How can a helical binder cover a patch of leucines and methionines while accommodating the charged side chains around it? That is the problem posed by this largely helical site on a DUF1381 domain-containing protein from Staphylococcus.

Target sequence: MAKEVIGRNERVILVQVNTKTGDERALYKDDYGGGFQPTTNVAAATDFETKEKADKLAEMLNMLYSMTGNVFKAHSVSEVVERKFLDKELTDNVEKENETTERDTNS

Starting minibinder: MSQAMQKRTKTALYREVKYEARTKSFSDYAQDLIRVLYELIRVLFRKVDRAKGDEQLAYYEKLLFQQLRWAKEILN

Predicted complex (target, then binder):
């Protein structure tokens, strides 16, 4: 699983909300303890790929929370992360501005 | 008597689900579903054991069978 550092990355994760405190935790797979565990480290969250898959898991988790008397509610969440080279970003913006200006003068 | 046979059938089905989940290769999505179903089924067995009255017992048993059947479908 190689992700590019620079650019835009999108994923769908699950967030567990404590409905009493408002505390938010991302959910990740726990290979040793089983199930999905809460974490404050959002980068560790499991990518469920689509809203449909995440929603189904959230529905099941919420049934589990309800039956165990837990105050948690799981939600599907869209995460978008964009990273840019600060020195190259300026160069790219100048290049794009020049292209746009050239088209505008010709019309 | 009939309840005792139903409880033994549910226990046998759960053991079958556990065995198949450990021995079959599944997609990541199926594994994710099984993780949650496993815990939900365990909770439902406890609810059935602790049910107070016929109405509550019937409700939890219905839910338990539904989850066990779905687990079997995922494992196929």

All structures and outcomes here are predictions from modeling, not measurements. Each variant is made from and compared with the best binder so far, called the parent sequence.

## Variant 1

Problem: In the binder's second helix, Leu33 touches target Leu57 and Met60, and Leu37 shares that methionine. What does Leu33Glu+Leu37Ile do?

Solution: The pair is predicted to be deleterious. No reliable bound arrangement emerges. A carboxylate against nonpolar side chains is a plausible cause, but the two mutations are not separated.

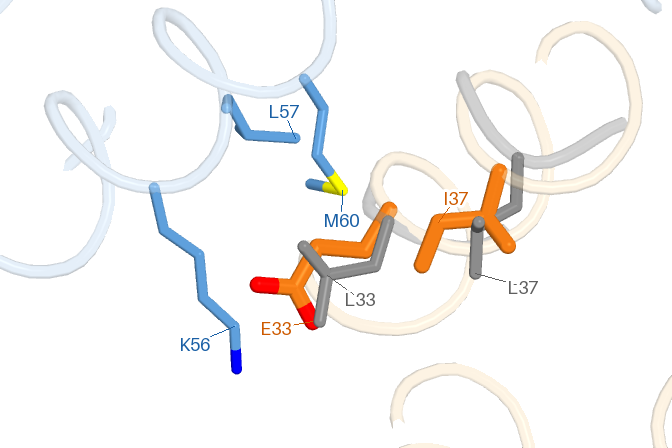
Leu33Glu+Leu37Ile, with old side chains in gray, new ones in orange, and target Lys56, Leu57 and Met60 in blue. Here and below, any dashes link polar atoms that lie close in one sampled model; the description keeps to bonds found in a majority of the models.

## Variant 2

Problem: What follows when Trp70Lys puts a positive charge in the binder's third helix?

Solution: The variant ranks higher and becomes the parent sequence. Tryptophan rests on target Met60, whereas lysine forms a salt bridge with target Glu59, which may repay the lost packing.

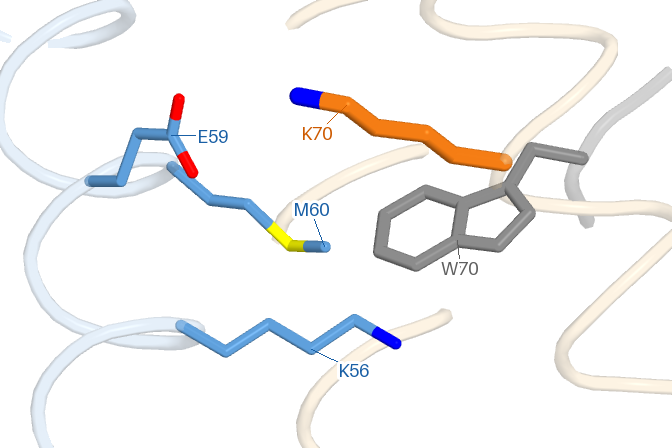
Trp70Lys beside target Lys56, Glu59 and Met60.

## Variant 3

Problem: How does Val36Phe, in the binder's second helix, fare?

Solution: It ranks far lower. Valine fits against target Leu57, Met60 and Leu61, but with phenylalanine the binder cannot be placed with confidence. The ring is probably too large for this space.

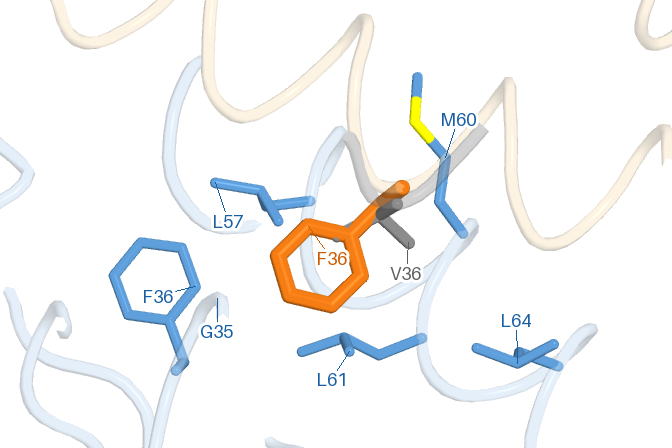
Val36Phe among target Phe36, Leu57, Met60 and Leu61.

## Variant 4

Problem: Leu33Tyr+Leu40Phe makes two second-helix leucines aromatic. What is the effect?

Solution: The predicted effect is strongly negative. In the parent sequence, Leu33 meets target Lys56, Leu57 and Met60, while Leu40 meets target Met63 and Leu64. The variant yields no dependable complex, suggesting that one or both rings crowd the interface.

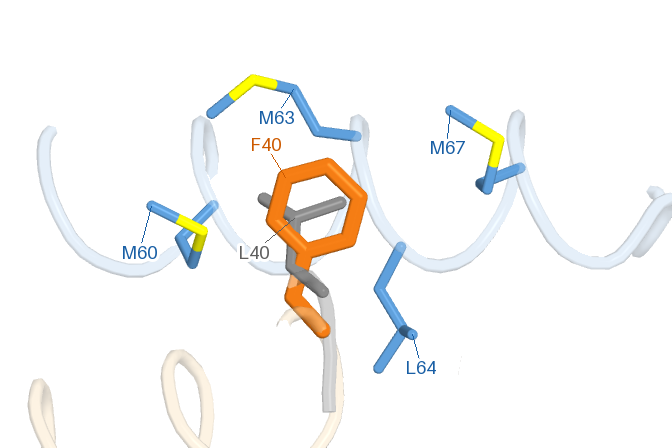
Leu40Phe near target Met60, Met63, Leu64 and Met67.

## Variant 5

Problem: What happens when Tyr29Trp enlarges a ring early in the binder's second helix?

Solution: The variant ranks lower. Tyrosine lies against target Lys53 and hydrogen-bonds to its backbone. Tryptophan keeps the packing and reaches target Lys56, while binder Val43 gains target Leu64. These additions apparently do not offset the extra bulk or the lost bond.

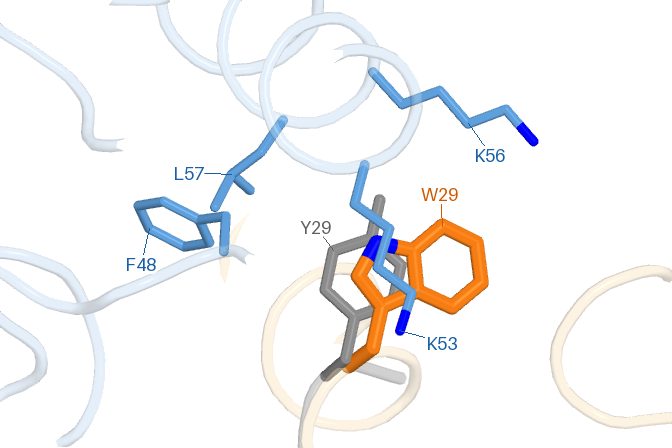
Tyr29Trp with target Phe48, Lys53, Lys56 and Leu57.

## Variant 6

Problem: How does Tyr29Phe+Ile74Asn, spanning the binder's second and third helices, compare?

Solution: Its predicted effect is negative. Phenylalanine touches target Lys53 and Lys56 but lacks the hydrogen-bonding hydroxyl. Binder position 74 goes from grazing target Met60 to grazing target Lys56. Asparagine suits helices poorly and may contribute, though neither mutation is isolated.

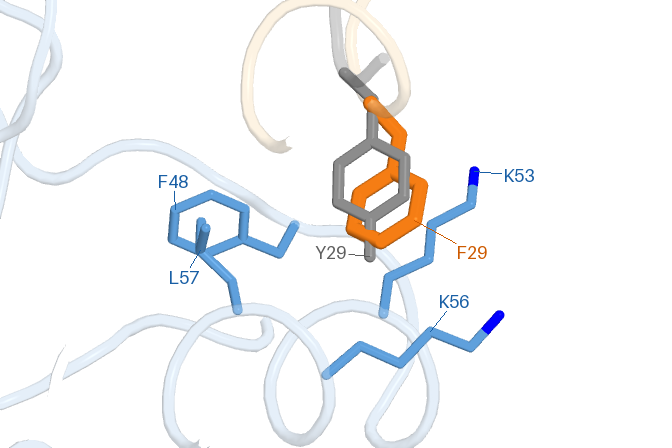
Tyr29Phe alongside target Phe48, Lys53, Lys56 and Leu57.

## Variant 7

Problem: Val36Ile+Leu44Met reshapes two nonpolar side chains on the second helix. Where does it rank?

Solution: It ranks lower. Isoleucine adds target Phe36 to valine's partners, and methionine reaches target Met63 as well as Met67. Binder Tyr29 and Leu40 also gain packing, but Tyr29 loses its hydrogen bond to target Lys53. The helix may be shifting into a less favorable seat despite the added contacts.

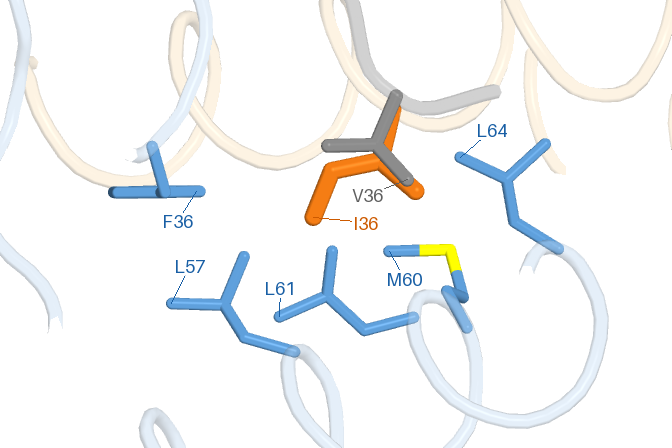
Val36Ile amid target Phe36, Leu57, Met60 and Leu61.

## Variant 8

Problem: What comes of Tyr29Phe+Glu39Met, which removes a hydroxyl and a charge from the second helix?

Solution: The pair is predicted to be beneficial and is carried forward. Phenylalanine gives up the hydrogen bond but lies against target Phe48 and Lys53, and binder Lys70 picks up target Met60. Methionine, like glutamate, touches target Leu64, which probably prefers an uncharged neighbor. Neither mutation can be credited alone.

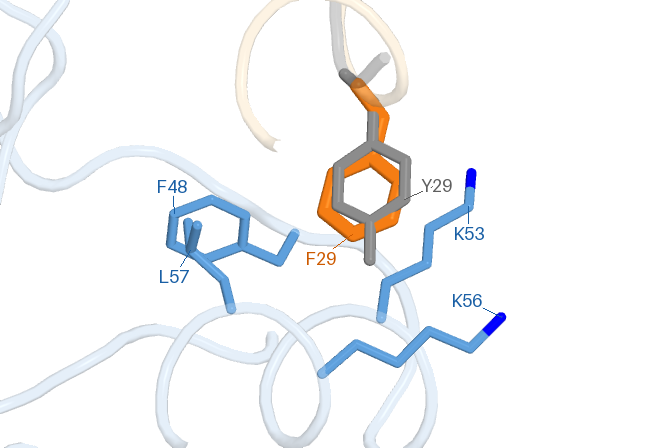
Tyr29Phe near target Phe48, Lys53, Lys56 and Leu57.

## Variant 9

Problem: How does the binder respond to the two aliphatic replacements in Phe29Leu+Lys70Ile?

Solution: The variant ranks far lower, and its position on the target is uncertain. It removes both the ring that meets target Phe48 and Lys53 and the charge that pairs with target Glu59. Either loss could matter.

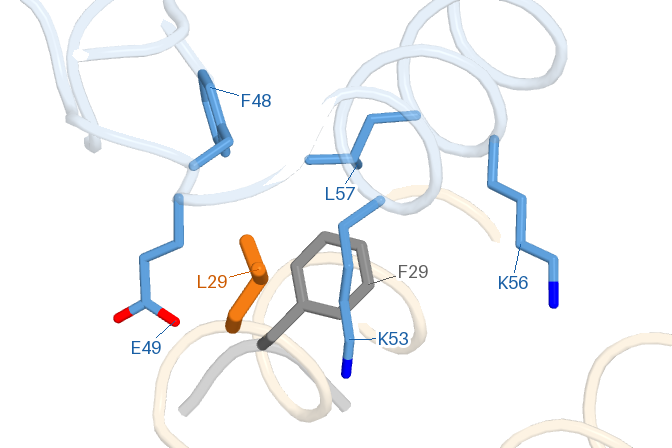
Phe29Leu beside target Phe48, Glu49, Lys53 and Lys56.

## Variant 10

Problem: What does Met39Gln do by giving the binder a polar side chain of similar length?

Solution: It is predicted to be neutral, so the parent sequence stays. Glutamine retains the contact with target Leu64, suggesting that methionine is not essential there. Meanwhile, binder Phe29 trades target Phe48 for Lys56.

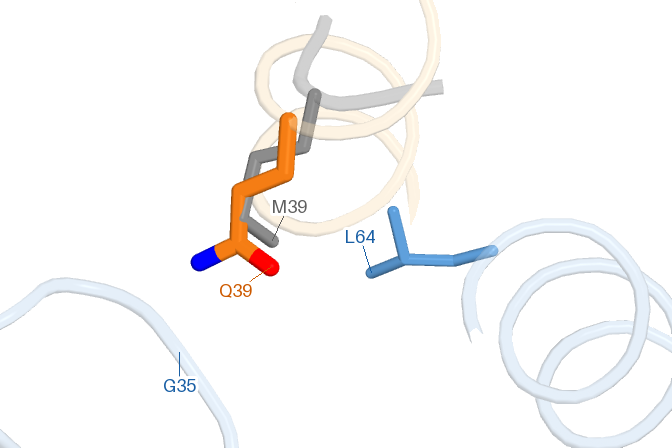
Met39Gln with target Gly35 and Leu64.

## Variant 11

Problem: What is the effect of Lys10Ala, in the binder's first helix?

Solution: The predicted effect is positive, and the mutation is kept. Neither residue has a lasting target contact, and binder Gln67 loses touch with target Met63, so contacts do not explain the gain. Alanine may favor the helical fold.

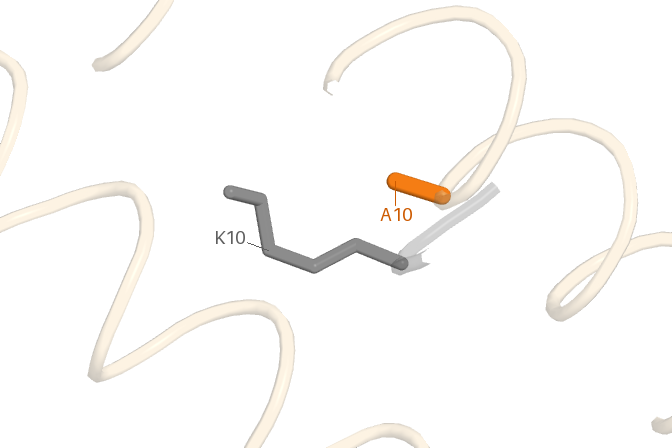
Lys10Ala, with no target residue near enough to draw.

## Variant 12

Problem: Arg35Tyr exchanges a charge for a ring on the second helix. How does it fare?

Solution: It ranks about the same and is not adopted. Arginine lies against target Gly34, and tyrosine extends to target Gly35 too. Glycines offer no side chain to bury, so the added contact may be worth little.

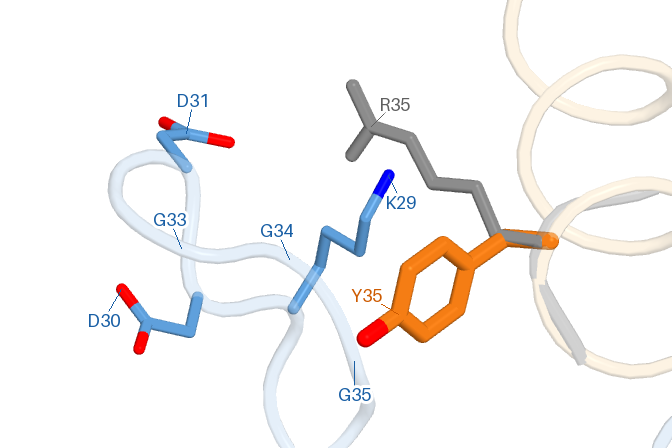
Arg35Tyr near target Lys29, Asp30, Gly34 and Gly35.

## Variant 13

Problem: What results from the adjacent second-helix mutations Tyr38Phe+Met39Gln?

Solution: The variant ranks higher and becomes the parent sequence. Neither ring at binder position 38 steadily contacts the target, and position 39 still meets target Leu64, leaving the gain unexplained by contacts. Since Met39Gln alone is neutral in an earlier parent sequence, Tyr38Phe or the combination may be responsible.

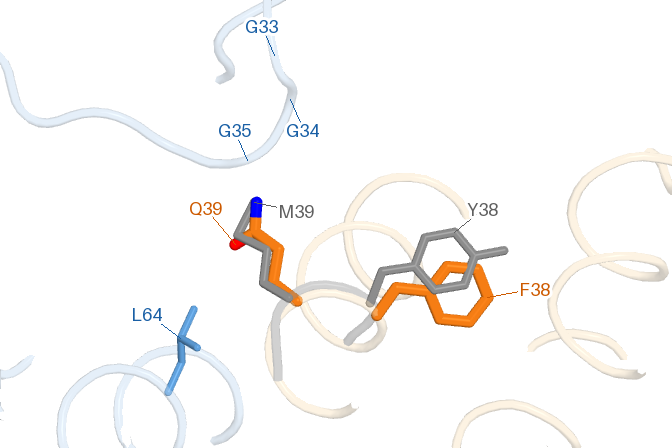
Tyr38Phe+Met39Gln with target Gly33, Gly34, Gly35 and Leu64.

## Variant 14

Problem: How does Gln6Asn+Leu63Ile, in the binder's first and third helices, compare?

Solution: It is predicted to be neutral and is not retained. Binder position 6 has no stable target contact either way. Isoleucine settles against target Met67, which leucine only brushes, without a net advantage for the pair.

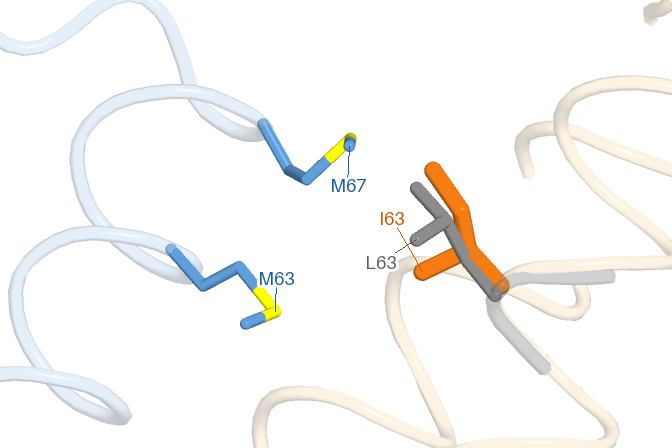
Leu63Ile beside target Met63 and Met67.

## Variant 15

Problem: What happens when Val36Ser gives the binder a small, polar side chain?

Solution: The mutation is predicted to be strongly deleterious. Valine nestles among target Phe36, Leu57, Met60 and Leu61, whereas serine only skims Leu57. It probably leaves this hydrophobic pocket underfilled.

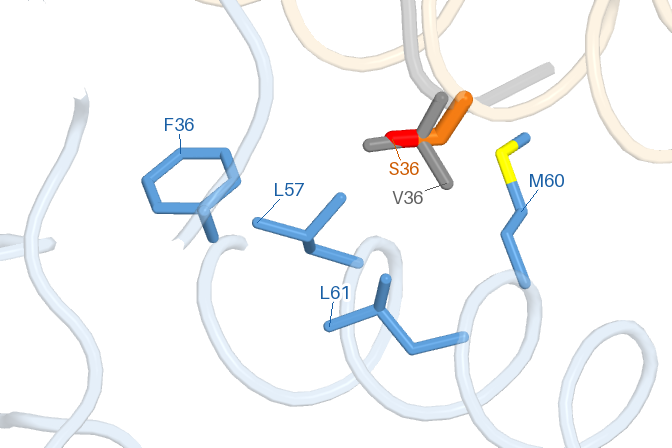
Val36Ser among target Phe36, Leu57, Met60 and Leu61.

## Variant 16

Problem: Phe29Val replaces a binder ring with a short, branched side chain. Where does it rank?

Solution: It ranks far lower. Valine keeps target Lys53 but no longer reaches target Phe48, although binder Asp32 gains target Leu57. The ring's reach and broad surface seem important here.

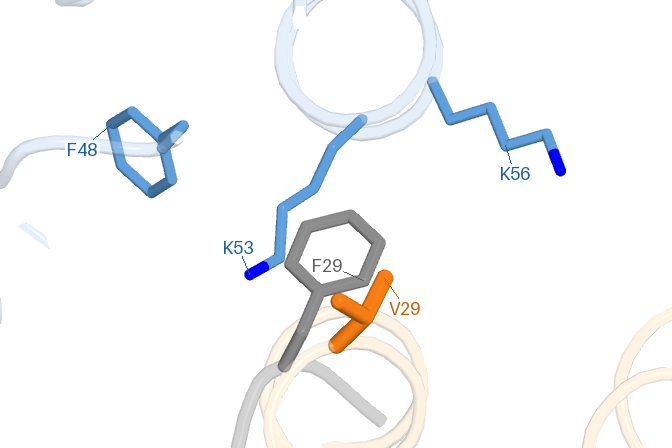
Phe29Val with target Phe48, Lys53 and Lys56.

## Variant 17

Problem: What does the negative charge introduced by Leu33Asp do for the binder?

Solution: The predicted effect is strongly negative. Aspartate forms a salt bridge with target Lys56 and still touches Met60, but loses Leu57. New contacts from binder Phe29 to target Glu49 and binder Gln67 to target Met63 do not compensate. Stripping water from a carboxylate and losing leucine's packing probably cost more than the bridge returns.

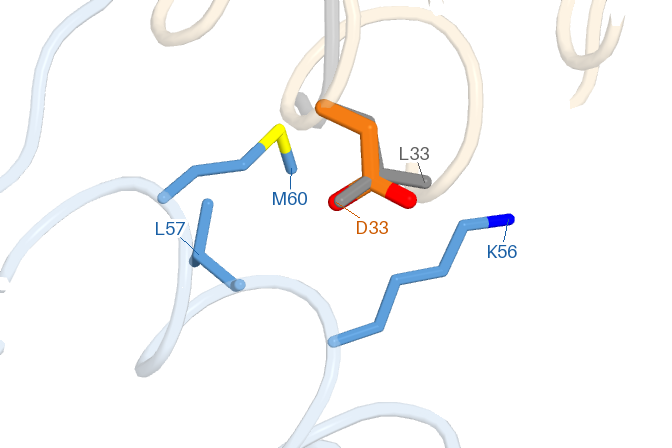
Leu33Asp beside target Lys56, Leu57 and Met60.

## What does this target want from a binder?

The best design is variant 13, which differs from the start by Lys10Ala+Tyr29Phe+Tyr38Phe+Glu39Gln+Trp70Lys. It ranks far higher than the starting minibinder, and its interface is predicted with confidence.

Final sequence: MSQAMQKRTATALYREVKYEARTKSFSDFAQDLIRVLFQLIRVLFRKVDRAKGDEQLAYYEKLLFQQLRKAKEILN

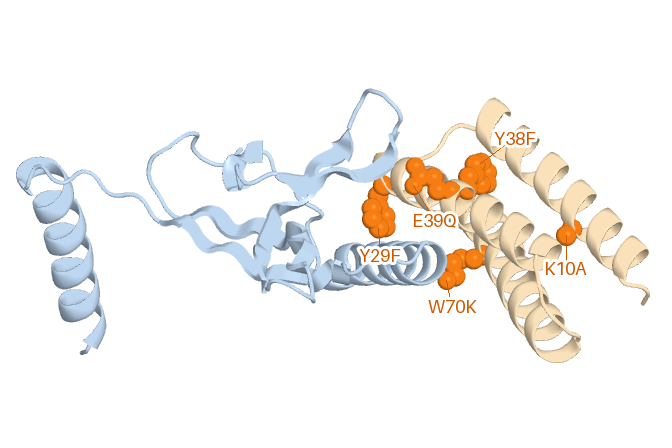
The final complex, with the target in pale blue, the binder in pale orange, and side chains that differ from the start as orange spheres.

The predictions favor a closely fitted nonpolar face on the binder's second helix. Leu33, Val36, Leu37 and Leu40 cover the target's Leu57, Met60, Leu61, Met63 and Leu64, and binder Val43 and Leu44 extend that face to target Met67. Binder Asp32 forms a salt bridge with target Lys29, and binder Lys47 hydrogen-bonds to the backbone of target Met67, though neither is tested by mutation.

Among the binder residues tried, the models prefer valine at 36, leucine at 33, and phenylalanine at 29 together with uncharged methionine or glutamine at 39. Lysine is favored over tryptophan at 70, although in the final model it touches target Met60 without the earlier salt bridge. Binder Ala10 and Phe38 accompany gains without steady target contacts.

The predictions argue against acidic residues at binder position 33, serine or phenylalanine at 36, valine or tryptophan at 29, and rings at 33 and 40 together. An extra contact or salt bridge appears to count for less than matching each side chain's size and polarity to the surface it covers.